# Designing an antibody against methionine–tRNA ligase

The target is methionine–tRNA ligase: MISIDEFGKVELRVATITAAEAHPNADRLVVLSVDLGDEQRQLVAGIRAHYTMEELVGRQIVVVANLQPAKLRGVESQGMLLAATDASSGGVIVLSPEKQVAPGSKVS

The starting antibody Fv, numbered sequentially along each chain: VH: QVQLVQSGAEVKKPGASVKVSCKAFGYTFTGHEMHWVRQAPGQGLEWVGWINPKTGNTNYAQKFQGRVTMTRDTSISTAYMELSRLRSDDTAVYYCARSDLDYFAFDIWGQGTMVTVSS VL: DIQMTQSPSSVSASVGDRVTIACRASESIVIGLNWYQQRPGKAPQLLIYAVSNLASGVPSRFSGSGSGTDFTLTINSLQPEDFATYYCQQTSDIWDTFGGGTKLEIK

Predicted complex (target, then binder):
Amino acid sequence: MISIDEFGKVELRVATITAAEAHPNADRLVVLSVDLGDEQRQLVAGIRAHYTMEELVGRQIVVVANLQPAKLRGVESQGMLLAATDASSGGVIVLSPEKQVAPGSKVS
Amino acid sequence: QVQLVQSGAEVKKPGASVKVSCKAFGYTFTGHEMHWVRQAPGQGLEWVGWINPKTGNTNYAQKFQGRVTMTRDTSISTAYMELSRLRSDDTAVYYCARSDLDYFAFDIWGQGTMVTVSS
Amino acid sequence: DIQMTQSPSSVSASVGDRVTIACRASESIVIGLNWYQQRPGKAPQLLIYAVSNLASGVPSRFSGSGSGTDFTLTINSLQPEDFATYYCQQTSDIWDTFGGGTKLEIK
């Protein structure tokens, strides 16, 4: 179990995907450019088997914005998108706000 | 049962080529990267490169660029590594290994194929 | 690319001892650090993935830890079957690299 204070350390924000490219070195990874309103970031995510590059651009996603940057197969990721794995189909579905919000909006 | 079964030992002369096969069983062959790792007698592990069996895309360690070719035949779930212009210091056991999907760890290894290069 | 330096190159220890094996990366690694065990005459086997997670069937006396550039494999209460060579591996870069190996000999 975690406390509410521990959970409060996780910074969740909405981002808009502005570009999506295939990862050069891993078949299951995509490289995303995302808009957080006050900044642009690059994310690496393991969702390529579940989305086309075209359907990703313009989509809003929920991002963990305060993760340490990490390399994933040689490409830097500056956060992490949240996704659900559907128990019935095995499909991976990104989390999005139900209605469009300003990029960078806080999630709580 | 998930396993990788490699072709038998090879003895080659300097300047020749060798082609090692690695047949996959018990999993979807095109769903995982296939890596090749070699180990000279008494030495450590040396990564040679990988192939994406779905697309045929490859990535080779710089040391092997121009001498190694990795291919596959998806109809028989088999990966191949061909090493050309062999030298005596290419004498090693050559392993194929499957990488896992999330962390790229090599969770299944073939039994190894001894390639001996001698004059 | 990320270079892996492993130490010691060999260690001699007794059954029941606690042994630590170090692996240092030339640049920071967050998740893509794995450990393999290779028994004499056999193929390597995955021991630990993603720094600290035990592979299936690996006894709990094995553990991995570390962050940044410094990582450790620990074996608590050595058993005779732990006589092997241990390798770390990074998969954060576009080219995988292995440490040089640590040969563990039982006294």

Every structure and binding outcome here is computed, and none has been measured.

## Round 1

Light-chain Ser92 hydrogen-bonds, backbone to backbone, with target Arg73 and Gly74, while light-chain Asp96 forms a salt bridge with that arginine. What happens with light-chain Ser92→Phe/Asp96→Glu?

Prediction: Computed binding goes down, and the starting design remains the current lead. The variant has no reliable placement on the target. Glutamate keeps the charge, so the bulky ring is a plausible culprit, though either mutation could be responsible.

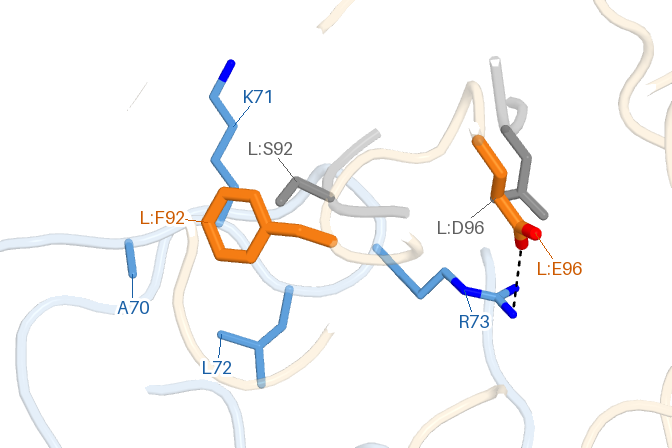
Light-chain Ser92→Phe/Asp96→Glu beside target Lys71 and Arg73, with old side chains gray, new ones orange and target residues blue. The close-ups each come from a single predicted structure, whose polar contacts are dashed; the text goes by what most predictions agree on, which may be fewer bonds.

## Round 2

Take heavy-chain Glu33→Tyr/Thr55→Ile/Phe104→Tyr with light-chain Ser92→Asp. Glu33 pairs with target Arg73, Thr55 grazes target Asp27, Phe104 rests against target Ala26, Leu29 and Arg73, and Ser92 supplies its backbone bonds. Does moving an acid between chains help?

Prediction: The variant is expected to be a weaker binder and is dropped. Its contacts are uncertain, but an acid elsewhere may be no substitute for the Glu33 salt bridge.

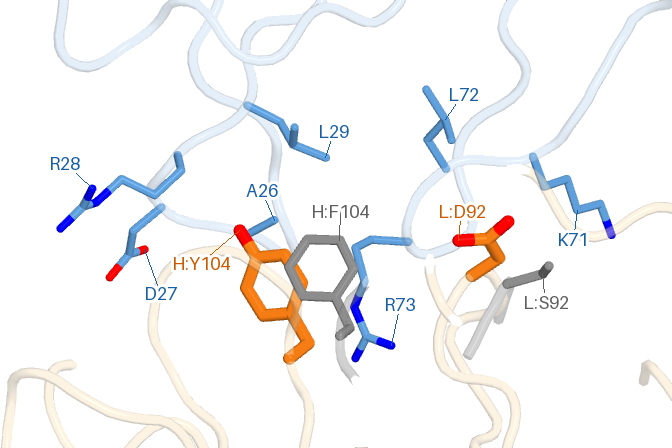
Light-chain Ser92→Asp and heavy-chain Phe104→Tyr near target Ala26, Leu29 and Arg73.

## Round 3

On the light chain, Gly32 has no steady partner, Ile94 lies against target Asn25, and Asp96 pairs with target Arg73. How does light-chain Gly32→Phe/Ile94→Val/Asp96→Phe fare?

Prediction: It scores above the starting design and becomes the current lead. Phe32 reaches target Leu72, Val94 keeps the Asn25 contact, and Phe96 lies against Arg73. Light-chain Ser92 also gains a hydrogen bond to the backbone of target Lys71. Aromatic rings suit both leucine and the flat face of arginine, so added packing may outweigh the lost salt bridge.

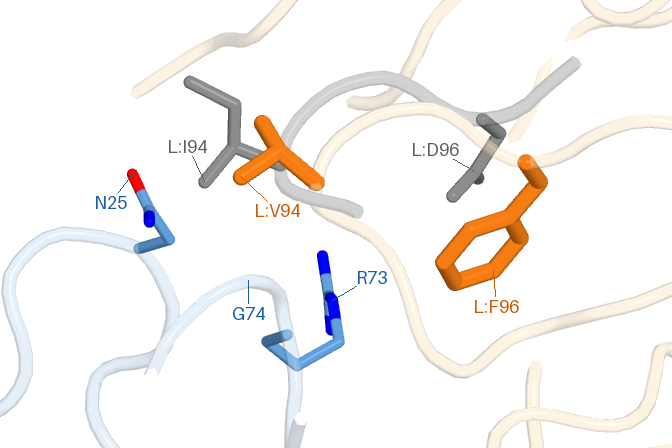
Light-chain Ile94→Val/Asp96→Phe with target Asn25, Arg73 and Gly74.

## Round 4

Heavy-chain Thr30 and His32 make no lasting target contact, while light-chain Val30 meets target Ala70 and light-chain Phe96 meets target Arg73. What follows from heavy-chain Thr30→Tyr/His32→Asp with light-chain Val30→Leu/Phe96→Glu?

Prediction: The set is predicted to be damaging, so the current lead stays. Tyr30 and Asp32 find no partner, Leu30 still meets Ala70, and Glu96 forms a salt bridge with Arg73. Together with round 3, this suggests that position 96 prefers a ring to an acid, although neither round isolates it.

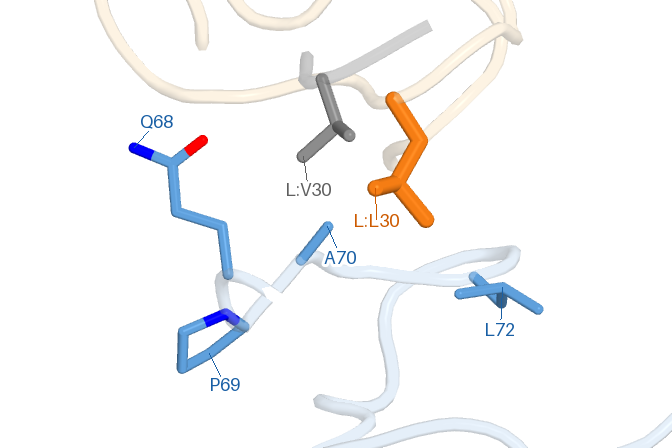
Light-chain Val30→Leu near target Pro69, Ala70 and Leu72.

## Round 5

Consider heavy-chain Glu33→Ala with light-chain Asp93→Lys/Val94→Leu. Glu33 bridges to target Arg73, Asp93 brushes target Arg73 and Gly74, and Val94 contacts target Asn25. Which way does computed binding move?

Prediction: It goes down sharply, and the mutations are discarded. No dependable complex emerges. Removing acids and adding a lysine probably makes this surface less welcoming to the positive arginine.

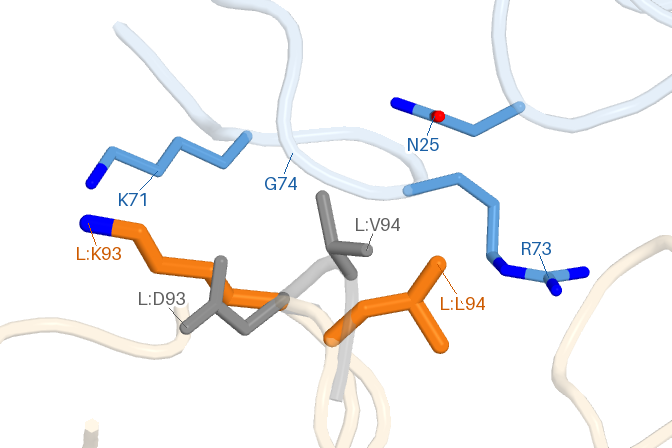
Light-chain Val94→Leu/Asp93→Lys, overlaid on the earlier design's pose, near target Asn25, Arg73 and Gly74.

## Round 6

Heavy-chain Gly31 has no regular partner, heavy-chain Phe104 flanks target Arg73, and light-chain Ser92 bonds to the target backbone at Lys71, Arg73 and Gly74. What about heavy-chain Gly31→Ser/Phe104→Leu with light-chain Ser92→Gly?

Prediction: This variant scores far below the current lead, and its position on the target is unresolved. Leucine lacks an aromatic face, while glycine loses the hydroxyl and adds flexibility. Either could loosen the fit.

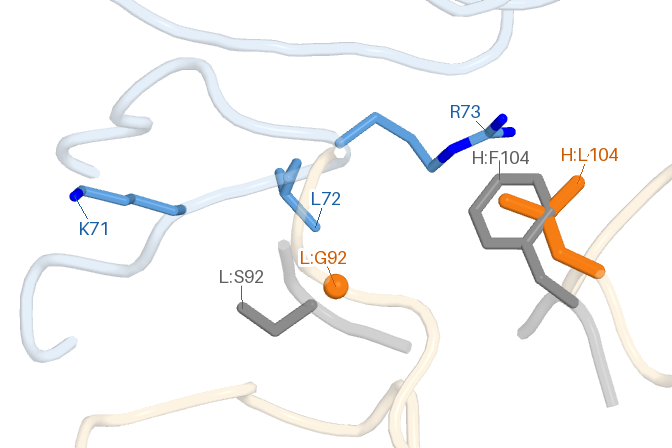
Light-chain Ser92→Gly and heavy-chain Phe104→Leu beside target Lys71, Leu72 and Arg73.

## Round 7

Now take heavy-chain Asn52→Ile/Leu101→Tyr/Phe104→Gln with light-chain Ser92→Asn. Asn52 skims target Asp27, Leu101 leans on target Arg28, Phe104 leans on target Arg73, and Ser92 holds the target backbone. Does this reshuffle of polar and nonpolar groups pay?

Prediction: A much weaker binder is expected, and the current lead stands. The new contacts cannot be trusted, but a ring at 101 may not compensate for one lost beside Arg73.

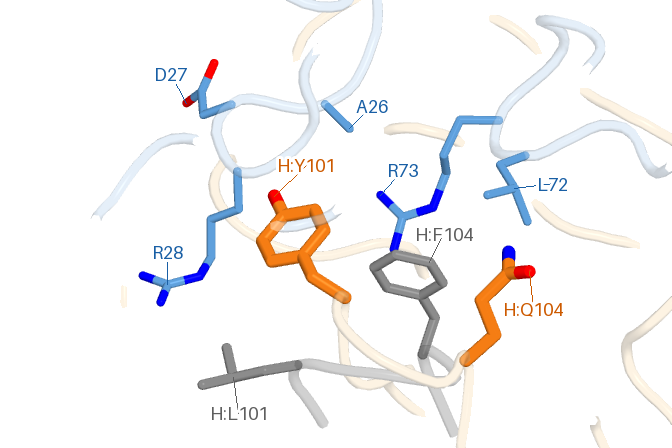
Heavy-chain Leu101→Tyr/Phe104→Gln near target Asp27, Arg28 and Arg73.

## Round 8

Heavy-chain Glu33 pairs with target Arg73, and heavy-chain Leu101 lies along target Arg28. What does heavy-chain Glu33→His/Leu101→Gly do?

Prediction: The pair is predicted to be very damaging and is set aside, with no clear binding arrangement. Histidine cannot supply glutamate's negative charge and glycine has no side chain to pack, so both arginines probably lose support.

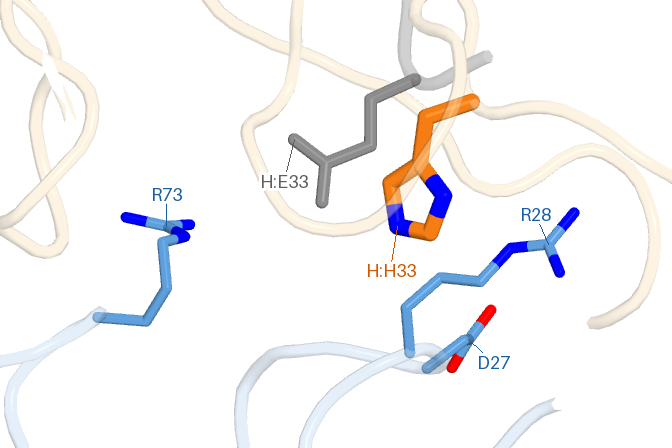
Heavy-chain Glu33→His with target Asp27, Arg28 and Arg73.

## Round 9

Heavy-chain His32 has no stable contact, heavy-chain Trp50 sits against target Asn25, and light-chain Ser92 bonds to the target backbone. Where does heavy-chain His32→Gly/Trp50→Tyr with light-chain Ser92→Thr land?

Prediction: It scores far below the current lead and yields no convincing complex. Threonine's extra methyl may crowd the backbone pairing, tyrosine may cover Asn25 less well, or glycine may unsettle its loop.

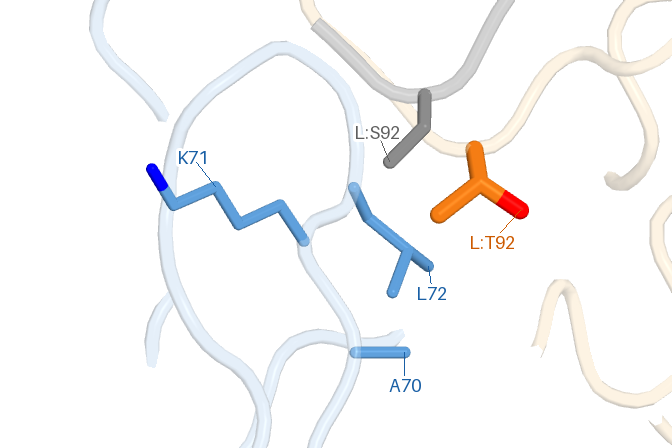
Light-chain Ser92→Thr beside target Ala70, Lys71 and Leu72.

## Round 10

Heavy-chain Asn57 makes no consistent target contact, and light-chain Val30 touches target Ala70. What should we expect from heavy-chain Asn57→Lys with light-chain Val30→Ser?

Prediction: Computed binding goes up, making this the current lead. Lys57 hydrogen-bonds to the backbone of target Pro24, and Ser30 retains the Ala70 contact. Lysine's longer reach toward a backbone carbonyl is a plausible reason, though the serine may also contribute.

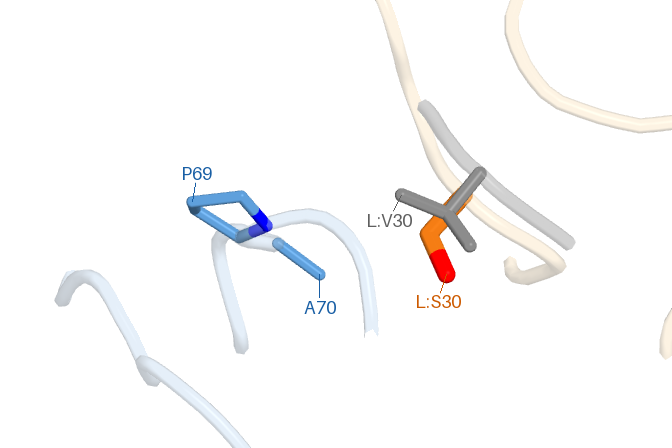
Light-chain Val30→Ser next to target Pro69 and Ala70.

## Round 11

On the heavy chain, Gly31 grazes target Arg28, Leu101 rests against it, and Ser99 lacks a steady partner. How does heavy-chain Gly31→Asp/Ser99→Leu/Leu101→Glu compare?

Prediction: It is expected to be a stronger binder and takes over as the current lead. Asp31 grazes Arg28, Glu101 lies against it, and Leu99 just reaches target Arg73. Neither new acid forms a salt bridge, but negative charge around Arg28 may still help.

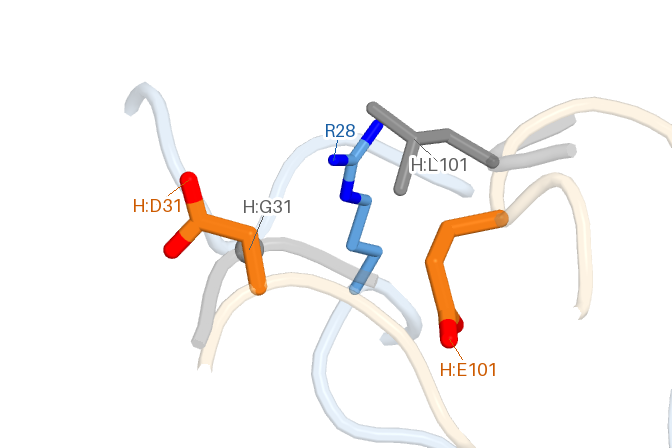
Heavy-chain Leu101→Glu/Gly31→Asp around target Arg28.

## Round 12

Next come heavy-chain Met34→Ile/Thr55→Ser and light-chain Val51→Ala/Trp95→Arg. None of the old residues holds a steady contact with the target. Is the result higher, lower or unchanged?

Prediction: The combination is predicted to be advantageous, and all four mutations join the current lead. The new residues make no steady target contact either, so contacts do not explain the gain. An indirect effect on loop shape is possible.

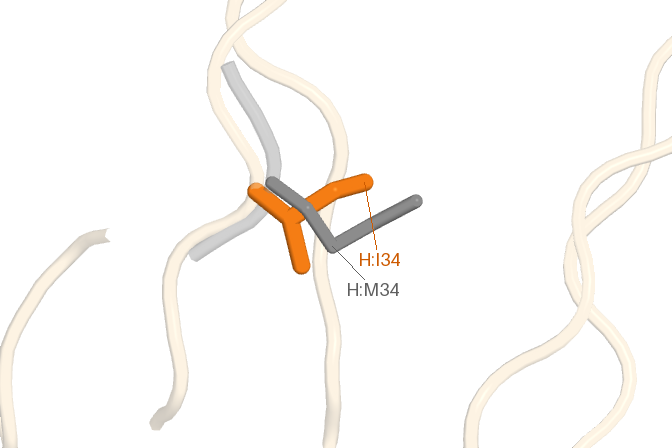
Heavy-chain Met34→Ile, with no target residue near enough to draw.

## Round 13

Heavy-chain Lys54 lightly contacts target Asp27, and heavy-chain Lys57 bonds to the backbone of target Pro24. What do the rings of heavy-chain Lys54→Tyr/Lys57→Trp bring?

Prediction: Computed binding goes down steeply, so both lysines stay. Neither ring finds a lasting target contact. The likely costs are the Pro24 hydrogen bond and the positive charge near Asp27.

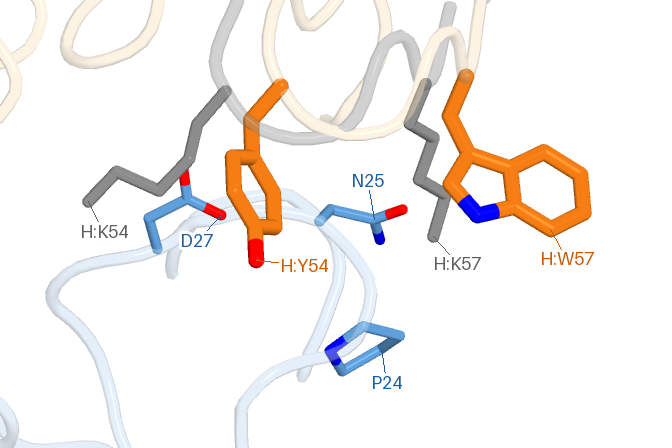
Heavy-chain Lys57→Trp/Lys54→Tyr near target Pro24, Asn25 and Asp27.

## Round 14

Consider heavy-chain Leu99→Val/Phe104→Trp with light-chain Ser30→Arg/Ser92→Tyr. Leu99 skims target Arg73, Phe104 fits against target Leu29 and Arg73, Ser30 brushes target Ala70, and Ser92 bonds to the target backbone. How do these mostly larger residues do?

Prediction: They score far below the current lead and are not kept. With no trustworthy arrangement to inspect, crowding at positions 92 and 104 is only a reasonable guess.

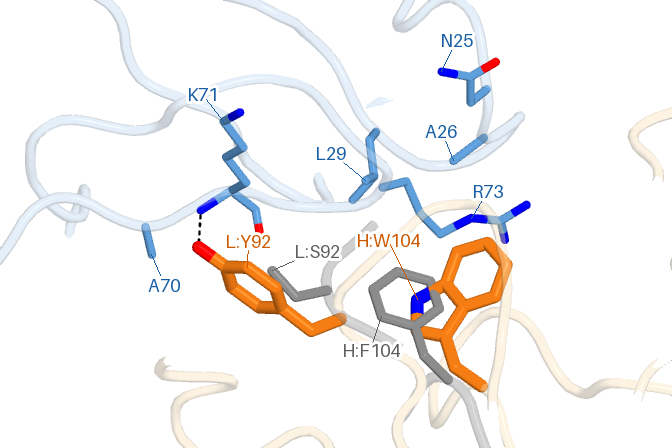
Light-chain Ser92→Tyr and heavy-chain Phe104→Trp among target Leu29, Lys71 and Arg73.

## Round 15

Heavy-chain Phe104 contacts target Leu29 and Arg73. On the light chain, Phe32 meets target Leu72, Ser92 the target backbone, and Val94 target Asn25. What comes of heavy-chain Phe104→Gly with light-chain Phe32→Pro/Ser92→Val/Val94→Tyr?

Prediction: This is expected to be a far weaker binder, leaving the current lead in place. Its docking is uncertain, but removing both rings probably strips away much of the nonpolar packing.

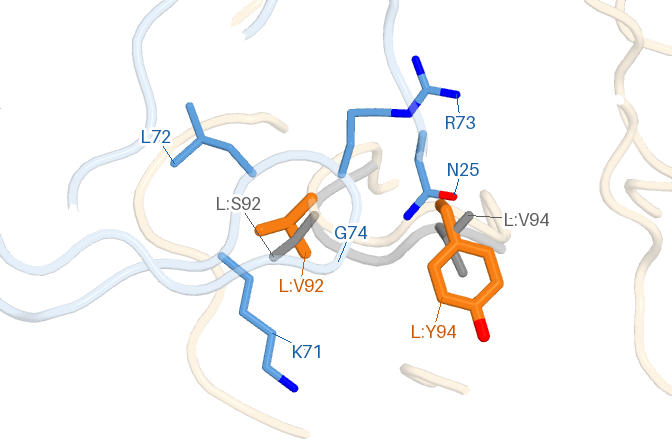
Light-chain Ser92→Val/Val94→Tyr near target Asn25, Lys71 and Arg73.

## Round 16

Take heavy-chain Glu33→Tyr/Phe104→Tyr with light-chain Val94→Gln. Glu33 pairs with target Arg73, Phe104 adjoins target Leu29 and Arg73, and Val94 adjoins target Asn25. Do neutral hydrogen-bonding groups suit these sites?

Prediction: The mutations are predicted to be highly damaging and are left behind. No firm contacts can be assigned. Both tyrosines also appear in round 2, which points toward the lost charge or the added hydroxyl at 104 without separating them.

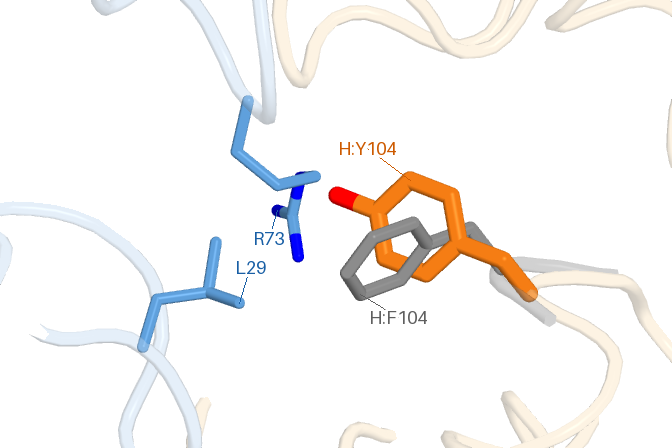
Heavy-chain Phe104→Tyr, overlaid on the earlier design's pose, beside target Leu29 and Arg73.

## Round 17

Heavy-chain Glu33 bridges to target Arg73, heavy-chain Trp50 now just brushes target Asn25 and Arg73, and light-chain Ser30 skims target Ala70. What is the effect of heavy-chain Glu33→Lys/Trp50→Phe with light-chain Ser30→Asp?

Prediction: Computed binding goes down a long way, and the current lead holds. The variant cannot be placed reliably, but lysine at 33 would probably repel the arginine that glutamate attracts.

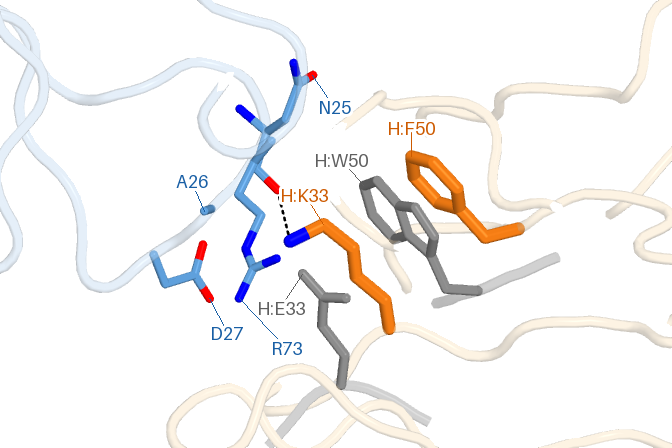
Heavy-chain Glu33→Lys/Trp50→Phe near target Asn25, Asp27 and Arg73.

## What does this target want from a binder?

The best design comes from round 12, accumulates the mutations of rounds 3, 10, 11 and 12, and is expected to be a much stronger binder than the start.

Its sequence: VH: QVQLVQSGAEVKKPGASVKVSCKAFGYTFTDHEIHWVRQAPGQGLEWVGWINPKSGKTNYAQKFQGRVTMTRDTSISTAYMELSRLRSDDTAVYYCARLDEDYFAFDIWGQGTMVTVSS VL: DIQMTQSPSSVSASVGDRVTIACRASESISIFLNWYQQRPGKAPQLLIYAASNLASGVPSRFSGSGSGTDFTLTINSLQPEDFATYYCQQTSDVRFTFGGGTKLEIK

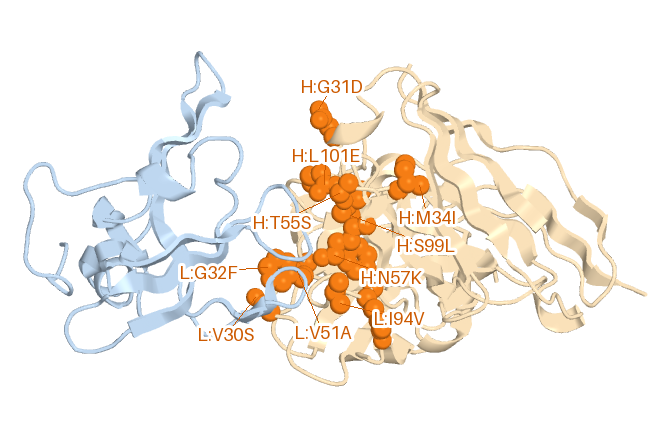
The final complex, with the target pale blue, the binder pale orange and side chains that differ from the start as orange spheres.

This confidently modelled interface centres on target Arg73. The predictions favor an acid at heavy-chain 33 to pair with it, and phenylalanines at heavy-chain 104 and light-chain 96 to flank it. They also favor a small serine at light-chain 92, bonding to the target backbone at Lys71, Arg73 and Gly74, and nonpolar packing by light-chain Phe32 on target Leu72 and light-chain Val94 on target Asn25.

Elsewhere, polar partners are favored. Heavy-chain Lys57 and Asn52 hydrogen-bond to target Pro24 and Asp27, respectively. Target Arg28 lies against heavy-chain Glu101 and forms a salt bridge with heavy-chain Asp102, while light-chain Glu27 pairs with target Lys71.

The predictions disfavor every tested variant that replaces heavy-chain Glu33, heavy-chain Phe104 or light-chain Ser92, as well as the exchange of heavy-chain Lys54 and Lys57 for aromatic rings. Because the mutations always come in groups, each preference for a single position remains an inference.